# A nanobody against a Nostoc RelE/ParE family toxin

The surface covered by this nanobody ran from a helix near the target's N terminus, across exposed strands with hydrophobic side chains, to loops bearing a tyrosine, an asparagine and aspartates. It belonged to a RelE/ParE family toxin from a type II toxin-antitoxin system of Nostoc sp. All structures and binding effects described here were computed, not measured.

Target sequence: MNTQYLTSFLKDIKALKSTPHFESIKVLAFEEIPNTLSFTEITNIKKLKGYDNAYRIKIGNYRIGIIFDGETIIF

Starting nanobody: QVQLQESGGGLVQPGGSLRLSCAASGTILRKRINGWYRQAPGKERELVASIFPEGIPGYAESVEGRFTISRDNVKNTLYLQMNSLKPEDTAMYYCRDIKTRSWGQGTQVTVSS

This is the structural model for those sequences.
């Protein structure tokens, strides 16, 4: 899957460096999702209410917001 | 049917500014996630800036601090204010209603001395 990362996500993940979830979130965003073959294969994902192309991915107690524009997953 | 009309591109010197406009019809921009994309020659199209219905913006790292996305809900128009332009910003710029996968014709921005 094509991925792109916005500054708000990059700042948020930098702020999590000292937390136990940092590595799990980093691996999901920069390794697991990019290596996924299609959007339908992403697990622990739900569409956000009130938005047509916004979703969240649950990892532990964290929720990662994404936009899917039909081709690219945008963090 | 959704129609998007980009305007405001042109030739500008490095360090200069331009404001792009996207007039939309057939859709209500404030109800959707909107975005500006760009495509440089030989490269894939990339998202430059996004804006949520609530007005929360997002930016690519390459333009953060220099570009500002905004929306005029009365005119149903999306804007991109581009400051401190660099030659690397040279591209065709497109606005998009992300839900309907609609693309405008694009407006060319060229940053060259």
């Amino acid at each position: 899957m094509n991925t792109q990362y916005l500054t708000s996500f990059l700042k948020d993940i930098k702020a999590l460096k000292s937390t136990p979830h940092f590595e799990s979130i980093k691996v999901l965003a920069f390794e697991e999702i990019p290596n996924t073959l299609s959007f339908t294969e992403i697990t622990n994902i739900k569409k956000l209410k009130g938005y047509d192309n916004a979703y969240r991915i649950k990892i532990g107690n964290y929720r990662i917001g994404i936009i899917f524009d039909g081709e690219t997953i945008i963090f | 049917q959704v129609q998007l009309q980009e305007s405001g591109g042109g030739l500008v010197q490095p360090g200069g500014s331009l404001r792009l406009s996207c007039a939309a019809s057939g859709t209500i921009l404030r109800k959707r996630i909107n975005g500006w994309y760009r495509q440089a020659p030989g490269k894939e199209r990339e998202l430059v800036a996004s804006i949520f219905p609530e007005g929360i913006p997002g930016y690519a790292e390459s333009v953060e601090g220099r570009f500002t996305i905004s929306r005029d809900n009365v005119k149903n128009t999306l804007y991109l204010q581009m400051n401190s332009l660099k030659p690397e910003d040279t591209a065709m710029y497109y606005c998009r209603d992300i839900k309907t996968r609609s693309w405008g014709q694009g407006t060319q921005v060229t940053v060259s001395s």

Residues were numbered sequentially along each chain, without an antibody numbering scheme. At the start, binder Ile33 in CDR1 and Phe52 in CDR2 lay against target Tyr51 and Ile67. In CDR3, binder Arg96, Ile98 and Lys99 met target Asp69, Asn53 and Asp52, while binder Tyr59 and nearby framework glutamates held the helix. Each candidate was made from the best design so far, called the parent, and replaced it only by improving on it.

## CDR2 and the neighbouring CDR3 contacts

The first candidate carried Phe52→Tyr, and computed binding fell steeply. The phenylalanine had rested against target Tyr51 and Ile67, whereas the tyrosine variant could not be placed reliably on the toxin. The added hydroxyl may have been hard to accommodate in this particular parent.

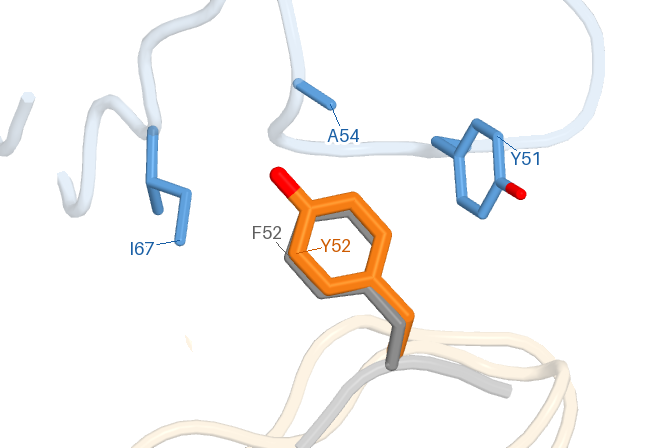
Binder Phe52→Tyr beside target Tyr51, Ala54 and Ile67, with the old side chain in gray, the new one in orange and target residues in blue. Throughout, dashed lines are the polar contacts of just the one model drawn; the discussion ignores those that don't recur across predictions.

Ser50→Pro, also in CDR2, raised computed binding and was carried forward. Serine had only grazed target Leu6 and Ile67, but proline packed against both, and binder Tyr59 gained a hydrogen bond to target Thr7. A rigid, nonpolar ring plausibly suited this hydrophobic patch better than a small hydroxyl did.

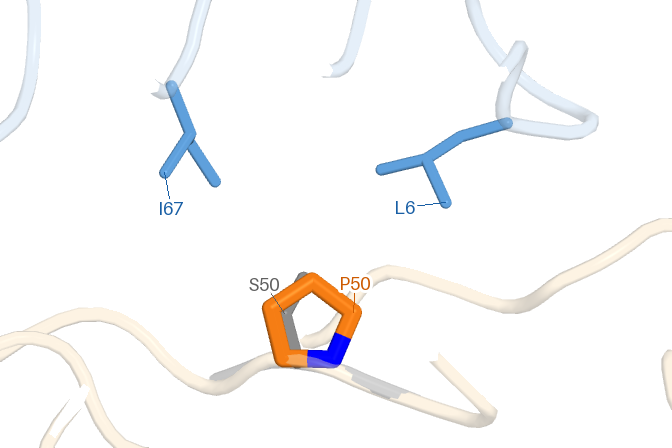
Binder Ser50→Pro next to target Leu6 and Ile67.

With Tyr59→His/Lys99→Arg, computed binding went down. Histidine kept the backbone-mediated hydrogen bonds to target Thr7. Arginine lay against target Asp52 and Asn53, as lysine had, and formed a salt bridge to Asp52 that this parent lacked. The contacts did not explain the decline.

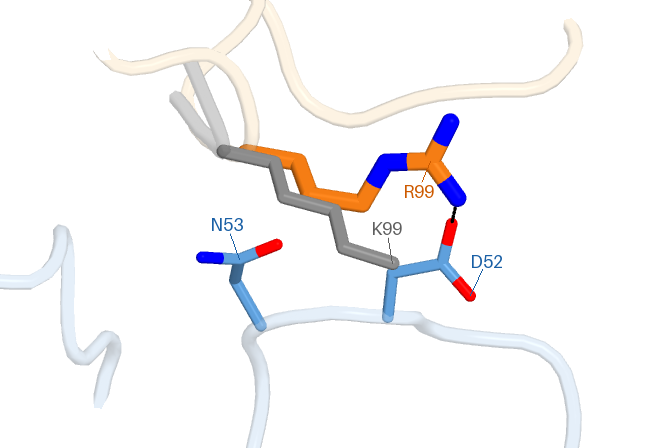
Binder Lys99→Arg with target Asp52 and Asn53.

Phe52→Val/Ile98→Leu left computed binding about level, so the parent stayed. The short valine lost contact with target Ile67 and scarcely reached Tyr51. Leucine preserved the packing against target Asn53 and Asp69 and added a backbone hydrogen bond to Asn53. A loss at one site may have offset a gain at the other.

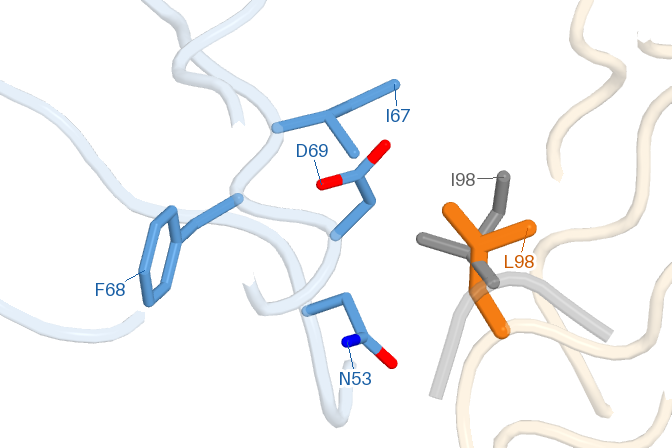
Binder Ile98→Leu among target Asn53, Ile67, Phe68 and Asp69.

Pro50→Thr/Ile98→Trp sent computed binding far down, and no dependable complex emerged. Threonine removed the ring that had covered target Leu6 and Ile67, while tryptophan brought much more bulk to the site between target Asn53 and Asp69. Either could have disrupted the fit.

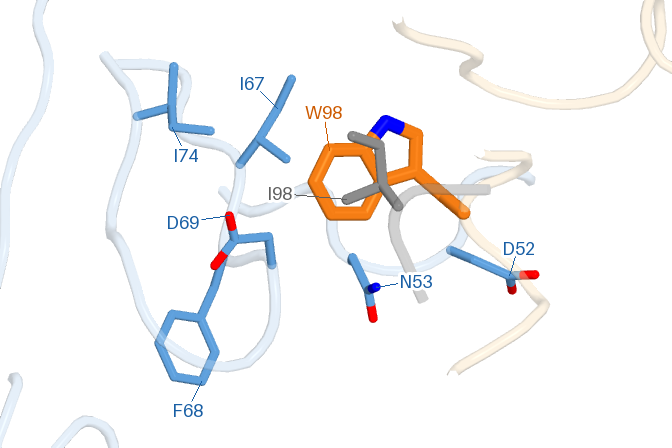
Binder Ile98→Trp and its target surroundings, including Asn53, Ile67 and Asp69.

## Facing target Tyr51 and Ile67

Phe52→Asn caused a large drop in computed binding. The nanobody's position on the toxin became uncertain, leaving no new contacts to inspect. A short, polar amide was probably a poor replacement for the broad ring that had covered target Tyr51 and Ile67.

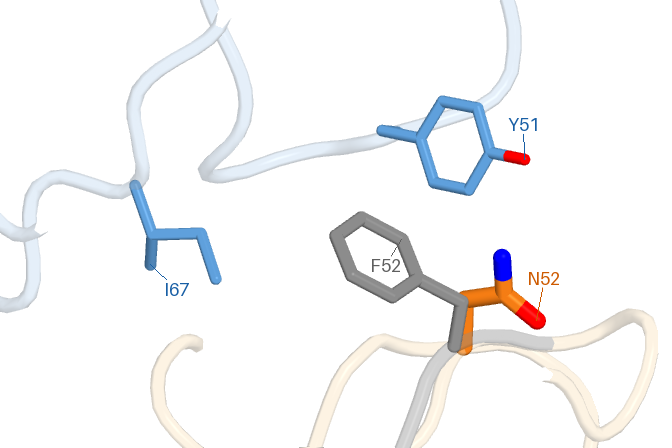
Binder Phe52→Asn opposite target Tyr51 and Ile67.

For Phe52→Trp/Tyr59→Pro, computed binding fell sharply, with no convincing bound arrangement. Tryptophan may have been too large for the space beside target Tyr51 and Ile67. Proline lacks an amide hydrogen and restricts the backbone, so it may have disturbed the pairing with target Thr7. The two effects could not be separated.

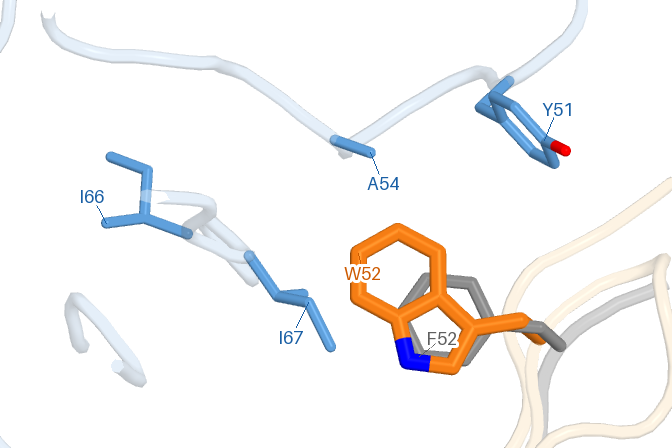
Binder Phe52→Trp near target Tyr51, Ala54, Ile66 and Ile67.

Phe52→Tyr/Ile98→Leu moved computed binding up, and this candidate became the parent. Tyrosine packed against target Tyr51 and Ile67 as phenylalanine had. Leucine stayed against target Asn53 and Asp69 and added the backbone hydrogen bond to Asn53.

The same tyrosine had fared badly in the starting nanobody, so its effect evidently depended on context. Binder Pro50, Leu98 or both may have allowed it to fit. It also outperformed Phe52→Val/Ile98→Leu, which differed only at position 52, suggesting that the ring's reach mattered.

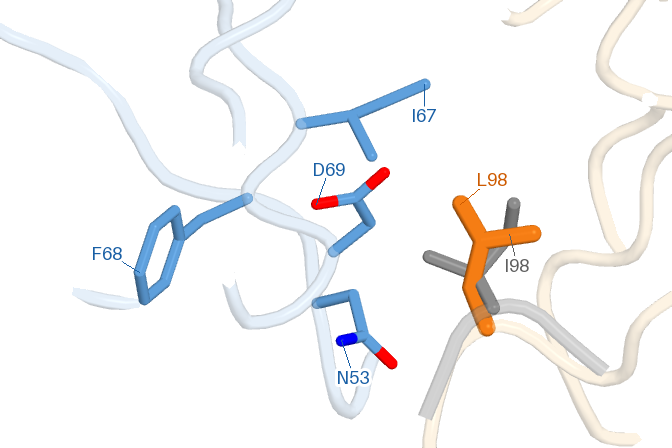
Binder Ile98→Leu beside target Asn53, Ile67, Phe68 and Asp69.

## Hydrogen bonds to the target's helix and loops

Tyr59→Glu/Leu98→Val lowered computed binding greatly. Glutamate retained the backbone pairing with target Thr7 and also engaged that residue through its side chain, but binder Glu61 lost its own backbone hydrogen bond there. Valine still touched target Asn53 and Asp69, without leucine's hydrogen bond. These losses may have contributed, though neither substitution was tested alone.

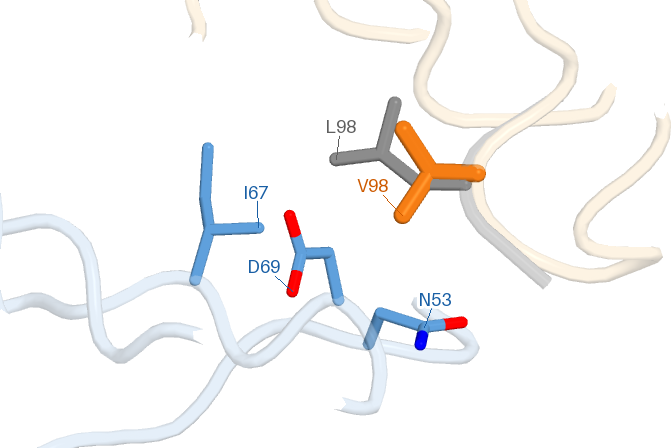
Binder Leu98→Val with target Asn53, Ile67 and Asp69.

After Glu54→Arg in CDR2, computed binding went down. Glutamate had both leaned on target Tyr51 and hydrogen-bonded to it, whereas arginine found no lasting partner. The salt bridge from binder Arg32 to target Asp52 also disappeared. A carboxylate can accept a hydrogen bond from a tyrosine hydroxyl and an arginine side chain cannot, which probably accounted for part of the loss.

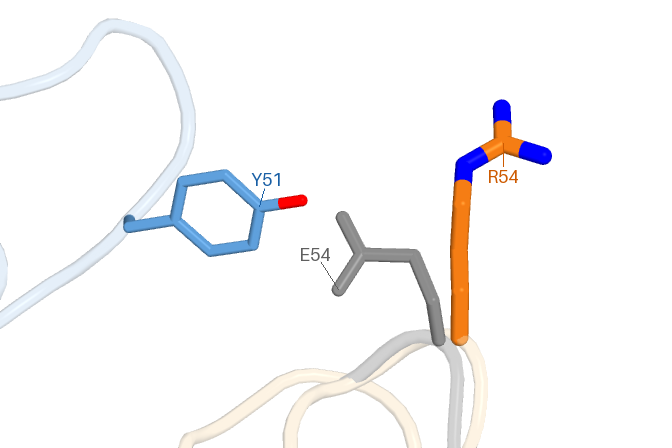
Binder Glu54→Arg alongside target Tyr51.

## CDR1 and the loop around target Asp52

Ile33→Ser/Tyr52→Arg brought computed binding far below the parent's and gave no trustworthy placement. Isoleucine had nestled among target Tyr51, Asn53, Ala54 and Ile67, with the binder's tyrosine also covering Tyr51 and Ile67. Exchanging both for polar or charged residues probably stripped away the hydrophobic centre of the interface.

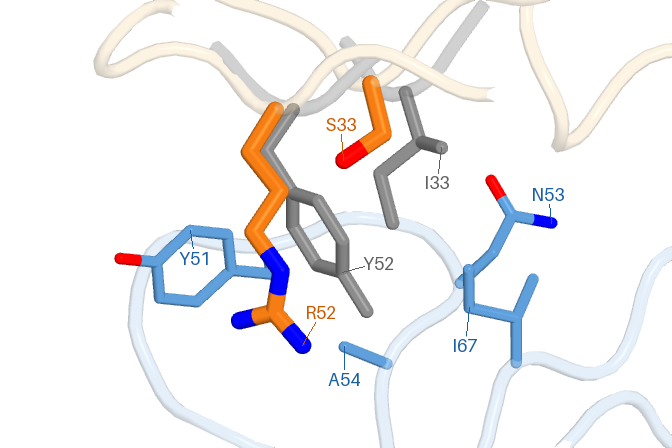
Binder Ile33→Ser/Tyr52→Arg facing target Tyr51, Asn53, Ala54 and Ile67.

On its own, Ile33→Tyr cut computed binding severely. The ring still met target Tyr51, Ala54 and Ile67, but no longer Asn53. Elsewhere, binder Tyr52 came away from target Tyr51, binder Arg32 lost its salt bridge, and binder Glu61 traded its hydrogen bond to target Thr7 for simple packing. Such scattered changes suggested that the larger side chain had shifted its neighbours.

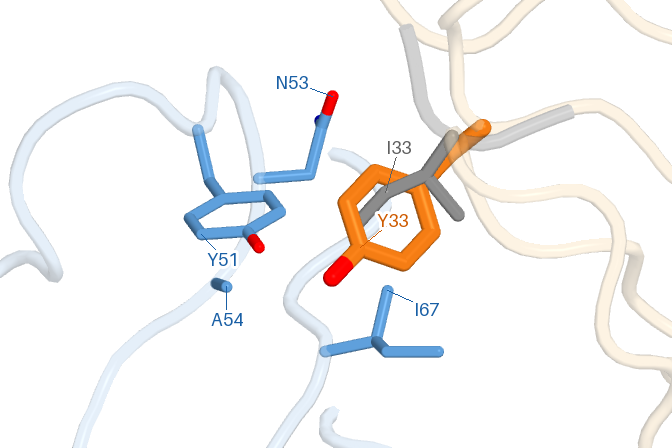
Binder Ile33→Tyr amid target Tyr51, Asn53, Ala54 and Ile67.

With Arg32→Ser/Ile56→Arg, computed binding rose, and both substitutions passed into the parent. Serine gave up the salt bridge to target Asp52, and binder Leu98 lost its hydrogen bond to target Asn53. Position 56, in CDR2, made no persistent target contact before or after. The contacts therefore offered no explanation for the gain, and neither substitution could be credited alone.

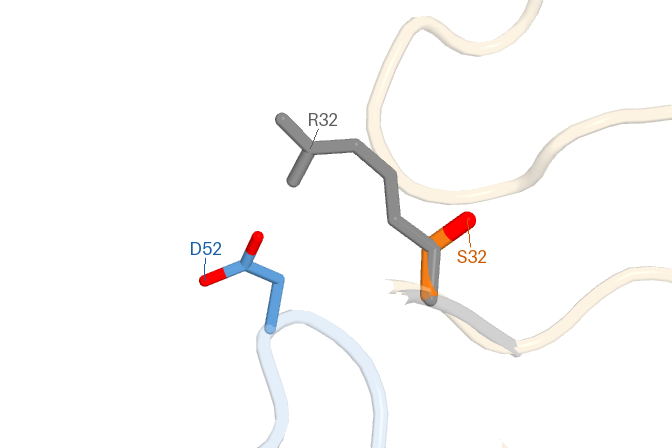
Binder Arg32→Ser near target Asp52.

Glu54→Val/Lys99→Asn reduced computed binding. Valine merely brushed target Tyr51, where glutamate had formed a hydrogen bond. Asparagine remained against target Asp52 but, being neutral, could not keep lysine's salt bridge. Losing these polar interactions apparently outweighed new packing between binder Glu61 and target Thr7.

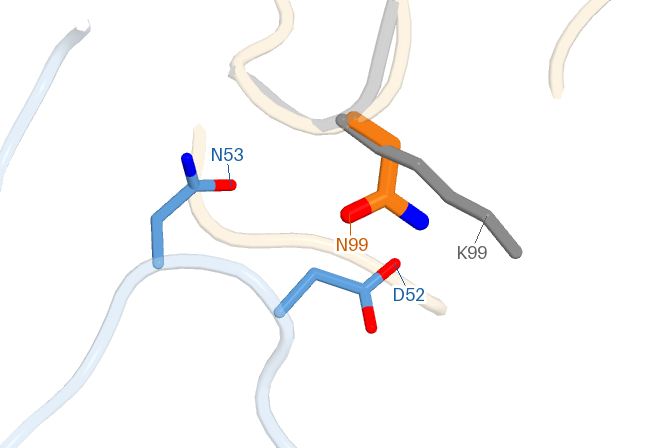
Binder Lys99→Asn beside target Asp52 and Asn53.

## The hydrophobic centre and its rim

Pro50→Gly/Leu98→Arg drove computed binding down steeply, and the complex could not be modelled with confidence. Glycine offered no side chain for target Leu6 and Ile67 and may have loosened the backbone. Arginine put a long, charged group where leucine had fitted against target Asn53 and Asp69. Any attraction to that aspartate was evidently insufficient to rescue the pair.

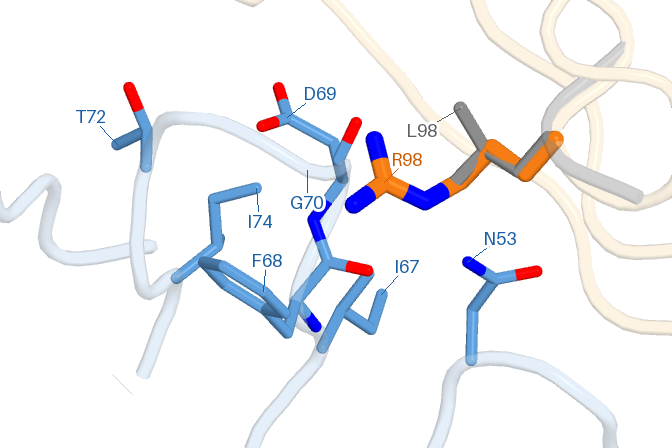
Binder Leu98→Arg, overlaid on the parent's pose, with target residues including Asn53, Ile67 and Asp69.

Pro53→Val/Tyr59→Arg produced a large fall in computed binding. Valine touched target Tyr51 as proline had, but binder Ile33 and Tyr52 both lost their contact with that ring. Arginine kept the backbone pairing with target Thr7 while losing the additional hydrogen bond, and binder Glu61 gained packing there. Proline may have held CDR2 in a shape that let its neighbours reach the target, although this pair did not isolate that role.

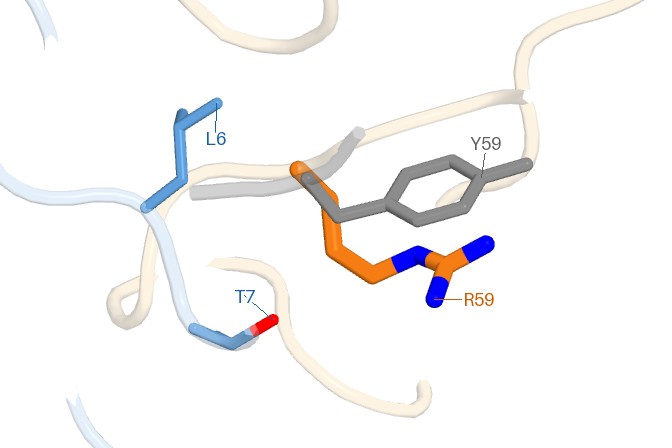
Binder Tyr59→Arg next to target Leu6 and Thr7.

Under Ile33→Val/Arg101→Leu, computed binding went far down. Isoleucine had packed against target Tyr51, Asn53 and Ile67, whereas valine only skimmed Ala54 and Ile67. Binder position 101, in CDR3, stayed marginal, grazing target Asp69 and Gly70 before and Asn53 and Asp69 afterwards. Binder Glu61 also parted from target Leu10. The shortened side chain at 33 seemed the likelier cause, though removing a positive charge near an aspartate may also have mattered.

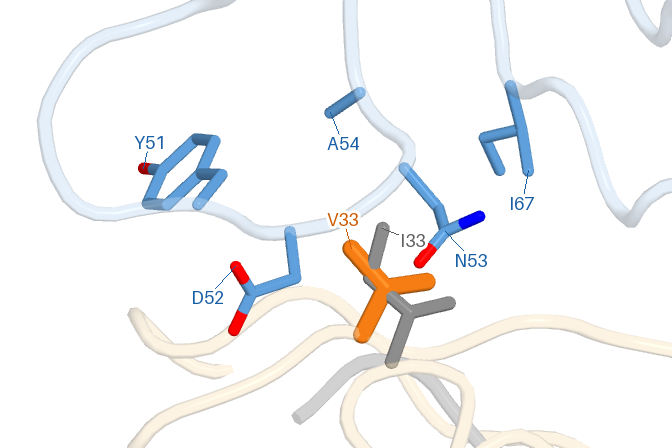
Binder Ile33→Val with target Tyr51, Asp52, Asn53, Ala54 and Ile67.

## The whole interface

The best design overall carried Arg32→Ser/Ser50→Pro/Phe52→Tyr/Ile56→Arg/Ile98→Leu. Its computed binding was far above that of the starting nanobody, and its interface was predicted with confidence.

Final nanobody: QVQLQESGGGLVQPGGSLRLSCAASGTILRKSINGWYRQAPGKERELVAPIYPEGRPGYAESVEGRFTISRDNVKNTLYLQMNSLKPEDTAMYYCRDLKTRSWGQGTQVTVSS

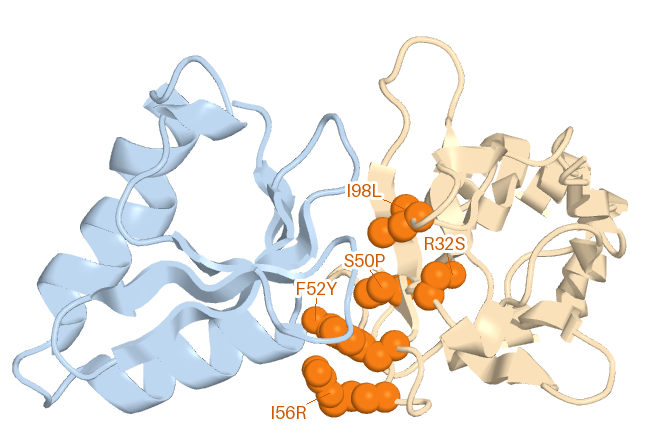
The final complex, with the target in pale blue, the binder in pale orange and side chains that differ from the start as orange spheres.

The predictions favored a closely fitted, largely nonpolar centre over target Leu6, Tyr51 and Ile67. On the binder, this meant isoleucine at 33, proline at 50 and a six-membered aromatic ring at 52, with Pro53 alongside. Tyrosine at 52 was favored only in the company of Pro50 and Leu98, and Pro50 was the only gain traced to a single substitution. Position 98 was best served by a medium-sized aliphatic side chain against target Asn53 and Asp69.

Around that centre, the predictions favored keeping a hydrogen-bond acceptor at binder 54 for target Tyr51, lysine at 99 for target Asp52, and tyrosine at 59, whose backbone paired with target Thr7. Serine at 32 and arginine at 56 were favored together, for reasons that remained unclear. Other anchors were never varied: binder Tyr37 and Arg96 held target Asp69, binder Leu47 met target Gln4 and Ile74, and binder Glu61 and Glu64 engaged the helix.

The changes to avoid, by these predictions, were resizing binder residue 33, placing a small polar side chain at 52 and reversing the charge at 54. Tryptophan or arginine at 52 or 98, and replacements for Pro50 or Tyr59, also accompanied losses, although only in paired substitutions. Preserving the central fit was a better guide to computed binding than adding a salt bridge at its edge.